Biochemist: The target is an archaeal HPr, the phosphocarrier protein of the phosphotransferase system, and the binder is a nanobody.

Target: MKTLKVKVSNRSGLHARPAAVFVQTARKFKSRITVRKLDKAADSKNILQLLALGVDMGDEIEIVAEGPDEEEAIAELGKLLTEVLPSIDK

Starting nanobody: EVQLVESGGGLVQPGGSLTLSCAASGSISSFEVMAWYRQAPGKKRELVAGIDSSNKAVYMDSVKGRFTISRDNAKNSVYLQMNSLRAEDTAVYYCAAVRQIGPRFPDYWGQGTLVTVSS

Backbone model:
């Protein structure tokens, strides 16, 4: 099991197209990947659950990956949140 | 190409109920997601509720317990039952659809139907 805490910095947070990109990226991995915000959690591979978290810019989330590619999943999703999404969603 | 047409908007008093309908011009059975969004004056369009191809629904916290989304594949329609309406529910409501999660999200939008909650 690998975890990462990230403060979301892209303008739209995990809504709209950024959320779709996040789900597409998460679906590449075999691991079970959960996104947590406060007392709520979502399956990162389910767009509706992710959208229902209501993750806005400035929110802290925790990504929890468990499976054969958990390290790769955390690394790529971390890069997505800290580098890719902020550069394409300003 | 699928066209989405919303109907059922109108003026309603606080505490009242309203049913929105979204009729698709073609089959909705292959859509991964259908959803209702809303946009109040001066605000960004926001998700209200969504339903997937397995008929599982999710709701934003602001409407949970008050709104119910449903779909009828035989009628190519999606519905939003809105109960216990509040002034803050006033908005243009949009039906949206996604065939497959991808770079375009959502893929299709309706033209919107106005809901006004006012005494």
């Amino acid at each position: 099991m690998k975890t990462l805490k990230v403060k979301v910095s892209n303008r739209s947070g995990l809504h709209a197209r950024p959320a779709a990109v996040f789900v597409q990226t998460a679906r590449k991995f075999k691991s079970r990947i959960t996104v947590r915000k406060l007392d709520k959690a979502a399956d990162s591979k389910n767009i509706l659950q992710l959208l229902a978290l209501g993750v806005d810019m400035g929110d802290e989330i925790e990504i929890v990956a468990e499976g054969p590619d958990e390290e790769e999943a955390i690394a790529e999703l971390g890069k997505l949140l800290t580098e890719v999404l902020p550069s394409i969603d300003k | 190409e699928v066209q989405l047409v919303e109907s059922g908007g109108g003026l309603v008093q606080p505490g009242g109920s309203l049913t929105l309908s979204c009729a698709a011009s073609g089959s909705i059975s292959s859509f991964e997601v259908m959803a209702w969004y809303r946009q109040a004056p001066g605000k960004k369009r926001e998700l209200v509720a969504g339903i997937d191809s397995s008929n599982k629904a999710v709701y934003m916290d602001s409407v949970k317990g008050r709104f119910t989304i449903s779909r009828d594949n035989a009628k190519n329609s999606v519905y939003l039952q809105m109960n216990s309406l509040r002034a803050e529910d006033t908005a243009v409501y949009y039906c949206a659809a996604v065939r497959q999660i991808g770079p375009r999200f959502p893929d299709y939008w309706g033209q919107g139907t106005l809901v006004t909650v006012s005494s």

Where is the site?

Structural biologist: It is mostly helical, including target R17, A20, V21, Q24, R27, I47, L48, L51 and A52, with H15, A16 and D56 in loops. Numbering runs sequentially along each chain, without an antibody scheme. All structures and outcomes here are computed, not measured.

Initially, binder V33 and V58 rest on target L48, while framework L47 and M60 meet target L51 and A52. In CDR3, I101 and F105 cover the patch around target A20 and I47. Binder E32 and D61 form salt bridges with target R27 and K40.

Biochemist: How does I51->T/D52->G in CDR2 fare?

Structural biologist: Computed binding goes down sharply. Both original residues only graze target L48, and the candidate cannot be placed reliably. Such light contacts do not explain the loss.

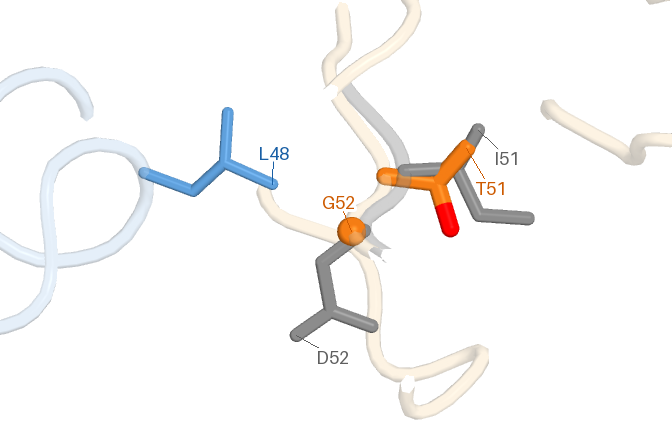
I51->T/D52->G near target L48, overlaid on the earlier pose, with old side chains gray, new ones orange and target residues blue. The close-ups each come from a single predicted structure, whose polar contacts are dashed; the text goes by what most predictions agree on, which may be fewer bonds.

Biochemist: What about G50->S/V58->L?

Structural biologist: It is a much poorer predicted binder. In the starting CDR2, G50 brushes target L48 and V58 sits against it. Both edits add bulk, so crowding is plausible, but there is no trustworthy pose to confirm it.

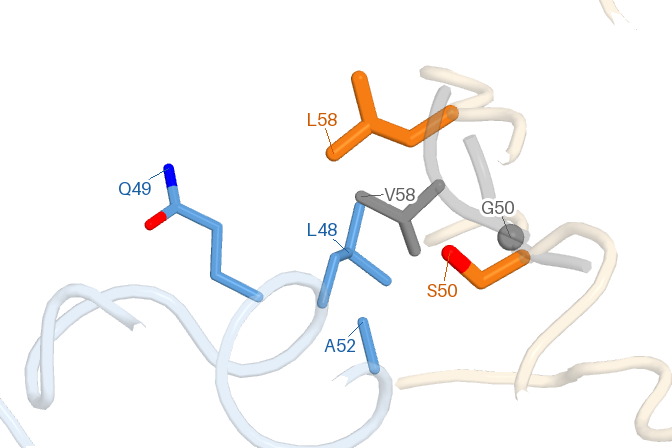
G50->S/V58->L with target L48, Q49 and A52.

Biochemist: And G102->L/F105->V in CDR3?

Structural biologist: The prediction is about level, so the starting design remains the current lead. Leucine turns a faint contact with target Q24 into real packing. Binder 105 leaves target A16, A20, I47 and L51 for V21 and a backbone hydrogen bond with R17. The pose shifts and binder D61 loses its salt bridge, so gains and losses may cancel.

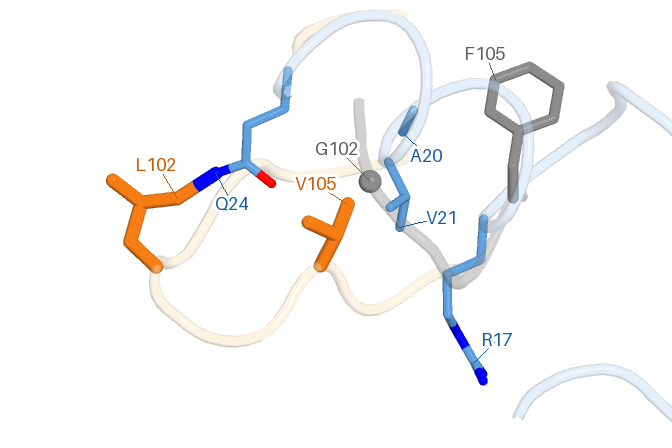
G102->L/F105->V with target R17, A20, V21 and Q24, the old binder overlaid on the new pose.

Biochemist: What does E32->N/V58->T do?

Structural biologist: It comes out behind in the prediction. Neutral asparagine in CDR1 gives up the salt bridge to target R27, while threonine keeps target L48 and adds Q49. The lost charge pair is a likely cost, though binder F105 also slips off target A16.

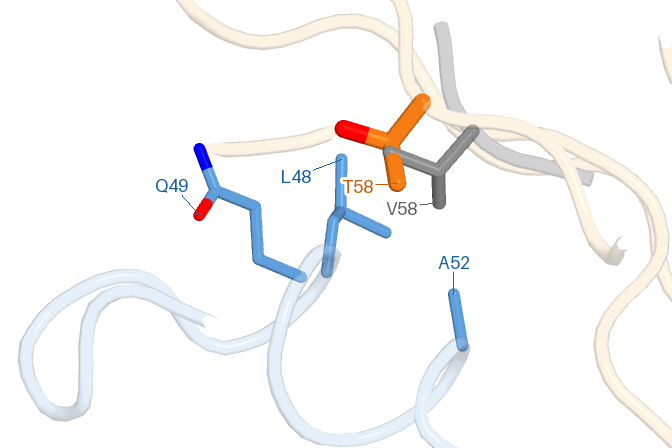
V58->T with target L48, Q49 and A52.

Biochemist: How about S30->I/D52->T?

Structural biologist: That candidate is far inferior by the score. Binder S30 has no lasting target contact, and D52 only skims target L48. With the new placement uncertain, the cause stays open.

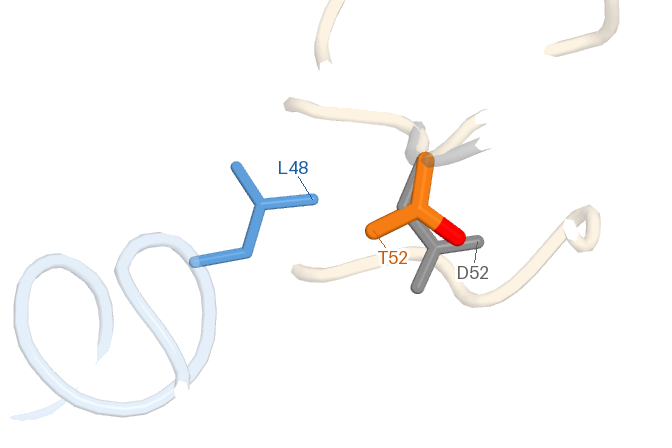
D52->T beside target L48, superimposed on the earlier pose.

Biochemist: What happens with G50->M/F105->L?

Structural biologist: It is expected to reduce affinity greatly, and no dependable pose emerges. Methionine might crowd target L48 where glycine fits, while leucine removes the ring spanning target A16, A20, I47 and L51. Either could contribute.

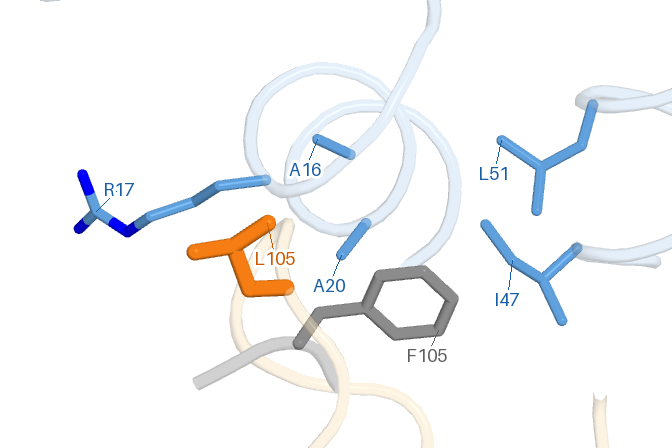
F105->L placed on the earlier pose, with target A16, R17, A20, I47 and L51.

Biochemist: And D52->R/V58->I?

Structural biologist: Computed binding goes down. The nanobody sits differently, with both positions leaving target L48: arginine hydrogen-bonds to target H15, and isoleucine meets target A16 and L51. The new contacts apparently do not make up for the old arrangement.

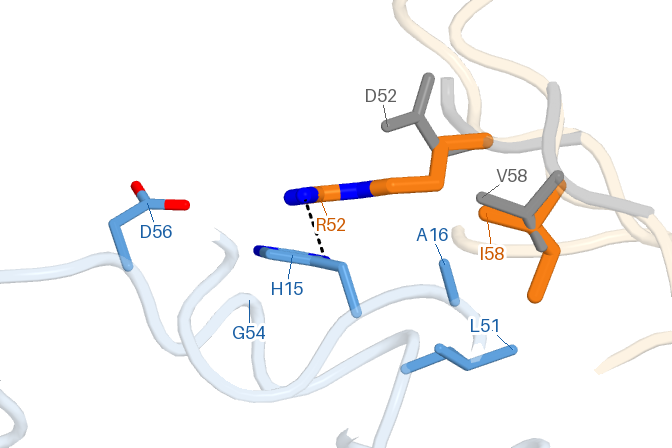
D52->R/V58->I with target H15, A16, L51 and D56, the old binder overlaid on the new pose.

Biochemist: What if E32->N/G102->L are paired?

Structural biologist: The pair falls far behind in the prediction, without a reliable pose. It removes the charge partner of target R27 and adds bulk near target A20 and Q24. The same leucine is tolerated alongside F105->V, so its effect may depend on its neighbours.

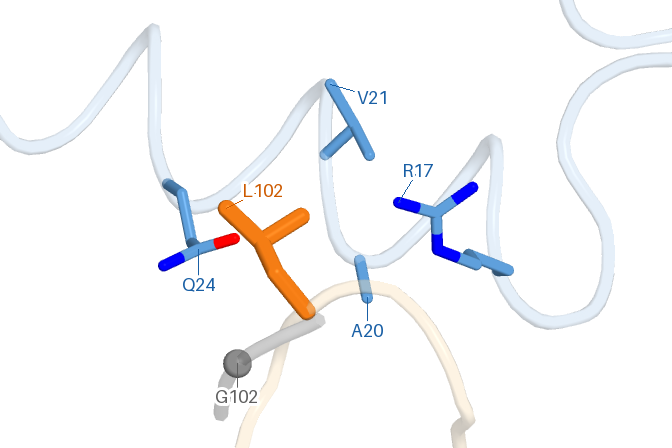
G102->L on the earlier pose, with target R17, A20, V21 and Q24.

Biochemist: How does V58->T/P103->G compare?

Structural biologist: It is a better predicted binder and becomes the current lead. Threonine, similar to valine in shape, touches target A52 as well as L48. Glycine gives up the backbone hydrogen bond between binder P103 and target R17, and binder I101 leaves target V23. A more flexible CDR3 may settle more comfortably, but neither edit can take the credit alone.

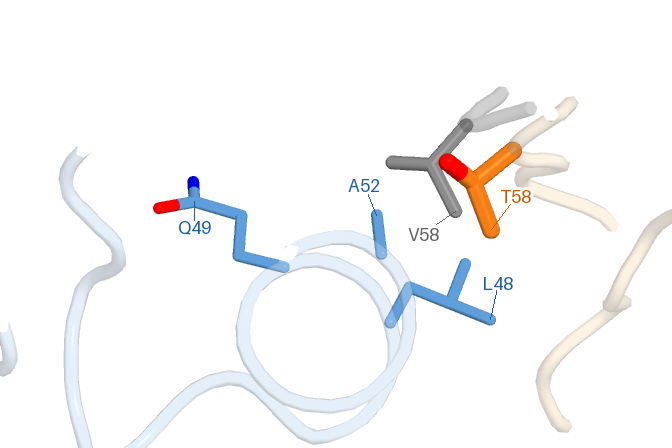
V58->T beside target L48, Q49 and A52.

Biochemist: With those carried forward, what does D52->N/F105->V do?

Structural biologist: Computed binding drops steeply. In the current lead, binder D52 lies against target L48, and F105 against target A20 and Q24. The candidate adopts another pose, where asparagine contacts target L51 and hydrogen-bonds to its backbone, while valine scarcely reaches target L48. Losing both original contacts may be the cost.

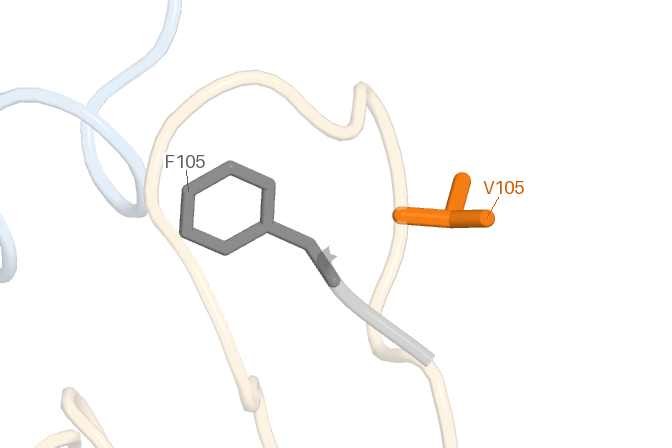
F105->V, the old binder overlaid on the new pose, with no target residue near enough to draw.

Biochemist: And I51->F/D52->K?

Structural biologist: This is a far poorer predicted binder. Phenylalanine, like the isoleucine it replaces, hardly meets target L48. In a shifted pose, lysine brings its positive charge near target R27, which suggests repulsion.

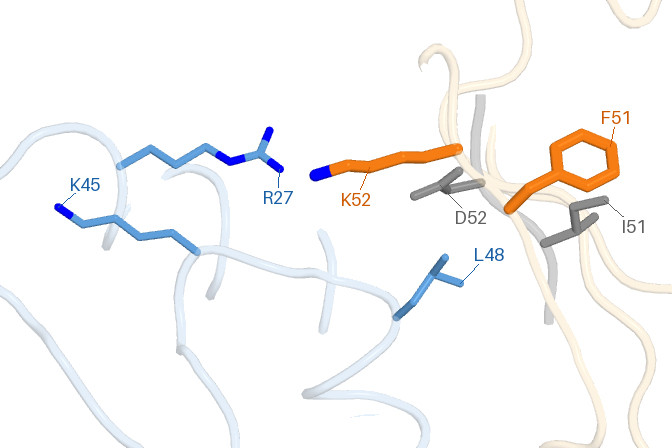
I51->F/D52->K with target R27, K45 and L48.

Biochemist: What about two tyrosines, I51->Y/F105->Y?

Structural biologist: The candidate is inferior by the score. Binder Y51 stays at the fringe of target L48, while Y105 trades target Q24 for A16, I47 and L51, keeping A20. Binder D52 even gains a hydrogen bond to target N46, so the contacts offer no clear explanation.

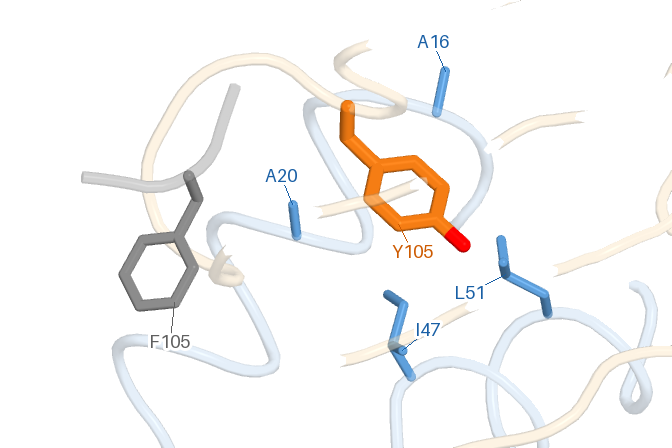
F105->Y with target A16, A20, I47 and L51, the old binder superimposed on the new pose.

Biochemist: How does V98->I/F105->V fare?

Structural biologist: It is expected to reduce affinity substantially. In CDR3, position 98 keeps target A16 despite its extra carbon, while 105 moves from target A20 and Q24 to R17. The larger isoleucine may displace the loop, though the pair does not isolate that.

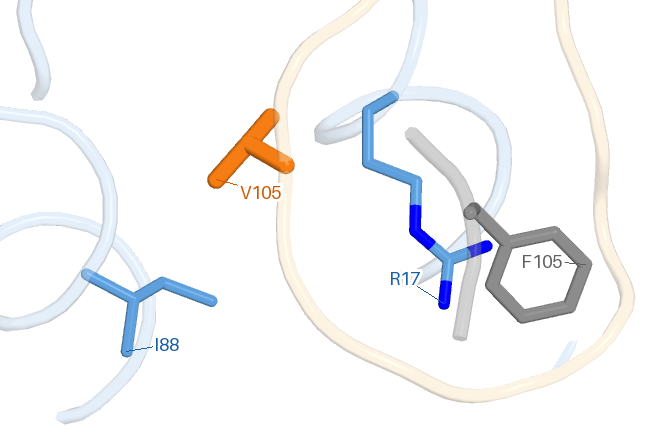
F105->V with target R17 and I88, the old binder overlaid on the new pose.

Biochemist: And A57->T/F105->V?

Structural biologist: Computed binding is essentially unchanged, and the current lead stays. Binder 57 only brushes target L48 either way. Valine keeps target A20 and exchanges Q24 for V21, so a smaller hydrophobic side chain seems workable here, at least with this partner edit.

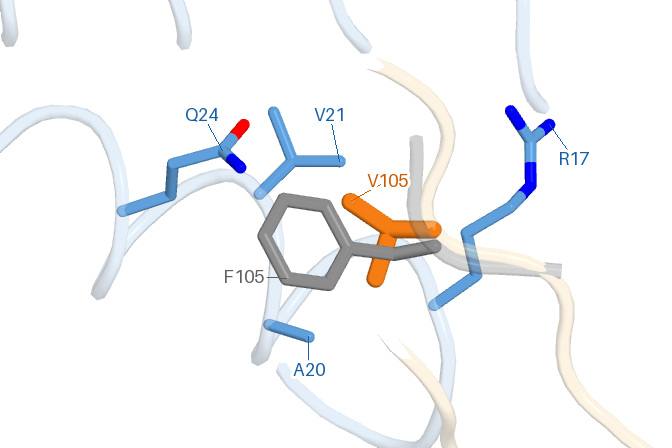
F105->V with target R17, A20, V21 and Q24.

Biochemist: What comes of S30->I/V98->I?

Structural biologist: It lands far behind in the prediction and cannot be positioned with confidence. Binder S30 has no stable contact to lose, whereas V98 sits on target A16. Both edits also occur in earlier heavy losses, so either may be responsible.

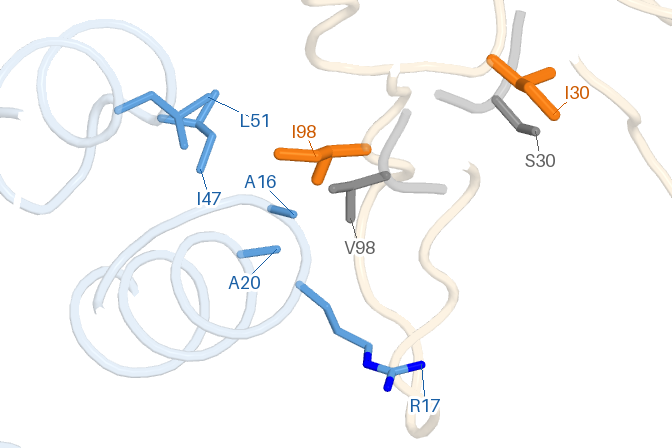
S30->I/V98->I with target A16, R17, A20, I47 and L51.

Biochemist: What about K56->S/A57->T?

Structural biologist: That comes out ahead in the prediction, and both edits join the current lead. These CDR2 positions only graze target L48 before and after, so direct contacts do not explain the gain. Removing a positive charge or altering the loop's shape might help.

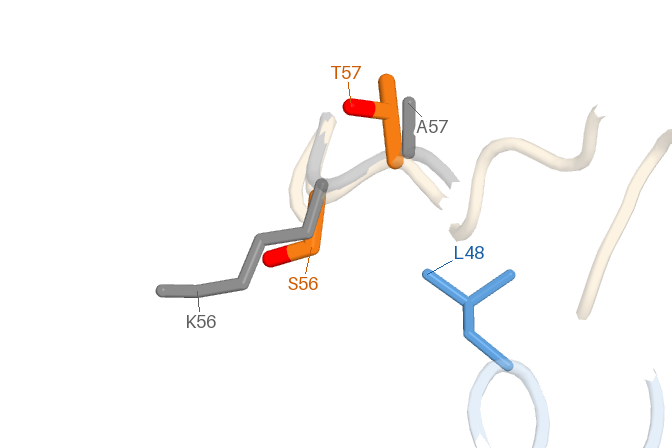
K56->S/A57->T beside target L48.

Biochemist: From there, how does S54->D/F105->I do?

Structural biologist: It is a poorer predicted binder. Position 54 in CDR2 makes no persistent contact in either form. Isoleucine retains the ring's present partners, target A20, V21 and Q24, and adds R17. A branched chain may fit this helix less well, or the added charge may be unhelpful.

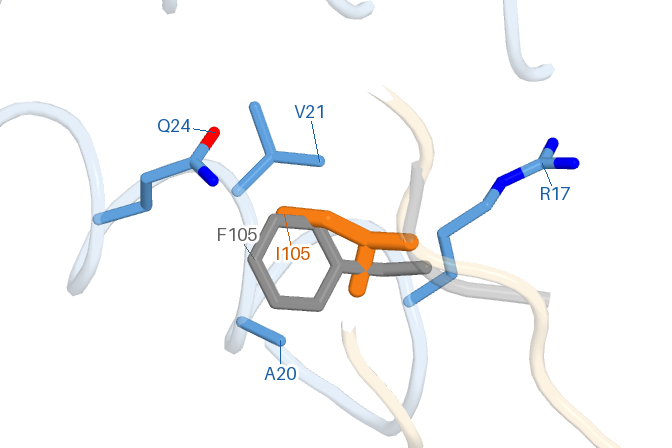
F105->I with target R17, A20, V21 and Q24.

Biochemist: And N55->G/F105->V?

Structural biologist: Computed binding goes down. Binder 55 has no regular target partner before or after, while valine holds target A20 and V21 but loses Q24. Its shorter reach could matter in this setting, as could a looser CDR2.

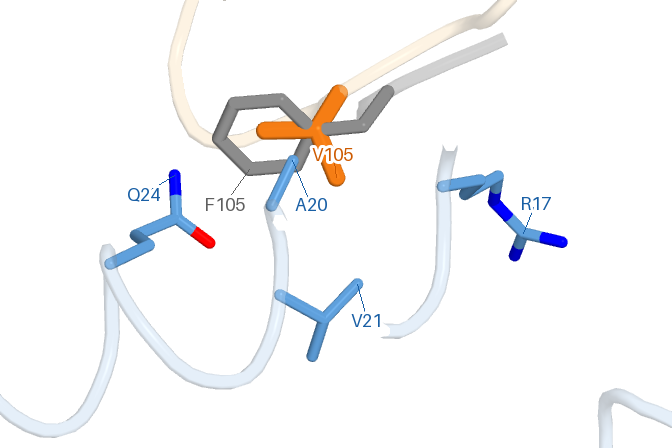
F105->V beside target R17, A20, V21 and Q24.

Biochemist: What does D52->T/V98->I give?

Structural biologist: By the score, it is far inferior. Threonine still meets target L48, but isoleucine exchanges target R17 for A20 while keeping A16, and binder V33 loses target L51. Small changes in shape may disturb packing across the site.

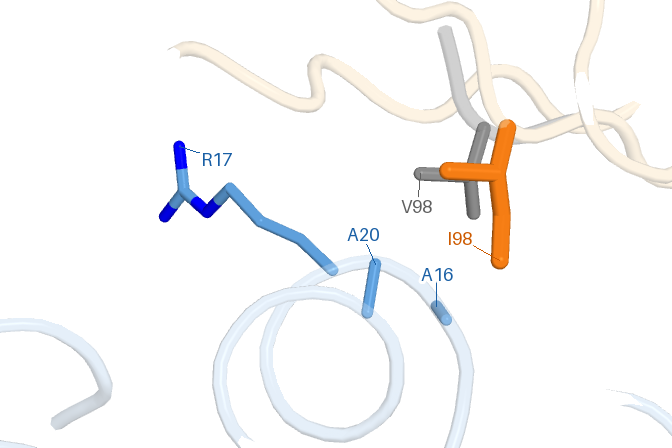
V98->I with target A16, R17 and A20.

Biochemist: Which design is best overall?

Structural biologist: The one carrying K56->S/A57->T/V58->T/P103->G. It is a far better predicted binder than the start, with a confidently modelled interface.

Its sequence: EVQLVESGGGLVQPGGSLTLSCAASGSISSFEVMAWYRQAPGKKRELVAGIDSSNSTTYMDSVKGRFTISRDNAKNSVYLQMNSLRAEDTAVYYCAAVRQIGGRFPDYWGQGTLVTVSS

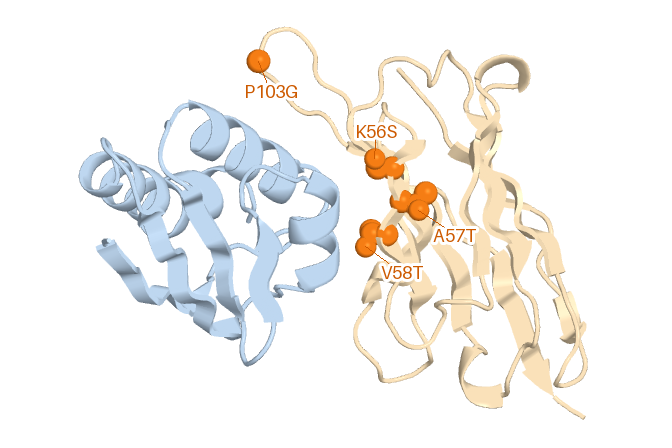
The whole final complex, target pale blue and binder pale orange, with side chains that differ from the start as orange spheres.

Biochemist: So what does this target want from a binder?

Structural biologist: The predictions favor compact, largely hydrophobic cover for target I47, L48, L51 and A52, supplied by binder V33 and L47, with D52 and T58 against target L48. Across the site, binder V98 and D107 meet target A16 and R17, with D107 hydrogen-bonding to the R17 backbone. Framework aromatics join in: Y37 hydrogen-bonds to target H15, and W109 rests on target A16. Binder F105 covers target A20, V21 and Q24, and no candidate replacing it comes out ahead, although valine sometimes ties.

In the binder, they also favor small polar residues at 56 to 58 together with glycine at 103. They disfavor replacing D52, enlarging G50 or V98, and neutralizing E32. Since every edit comes paired with another, these single-position preferences remain inferences.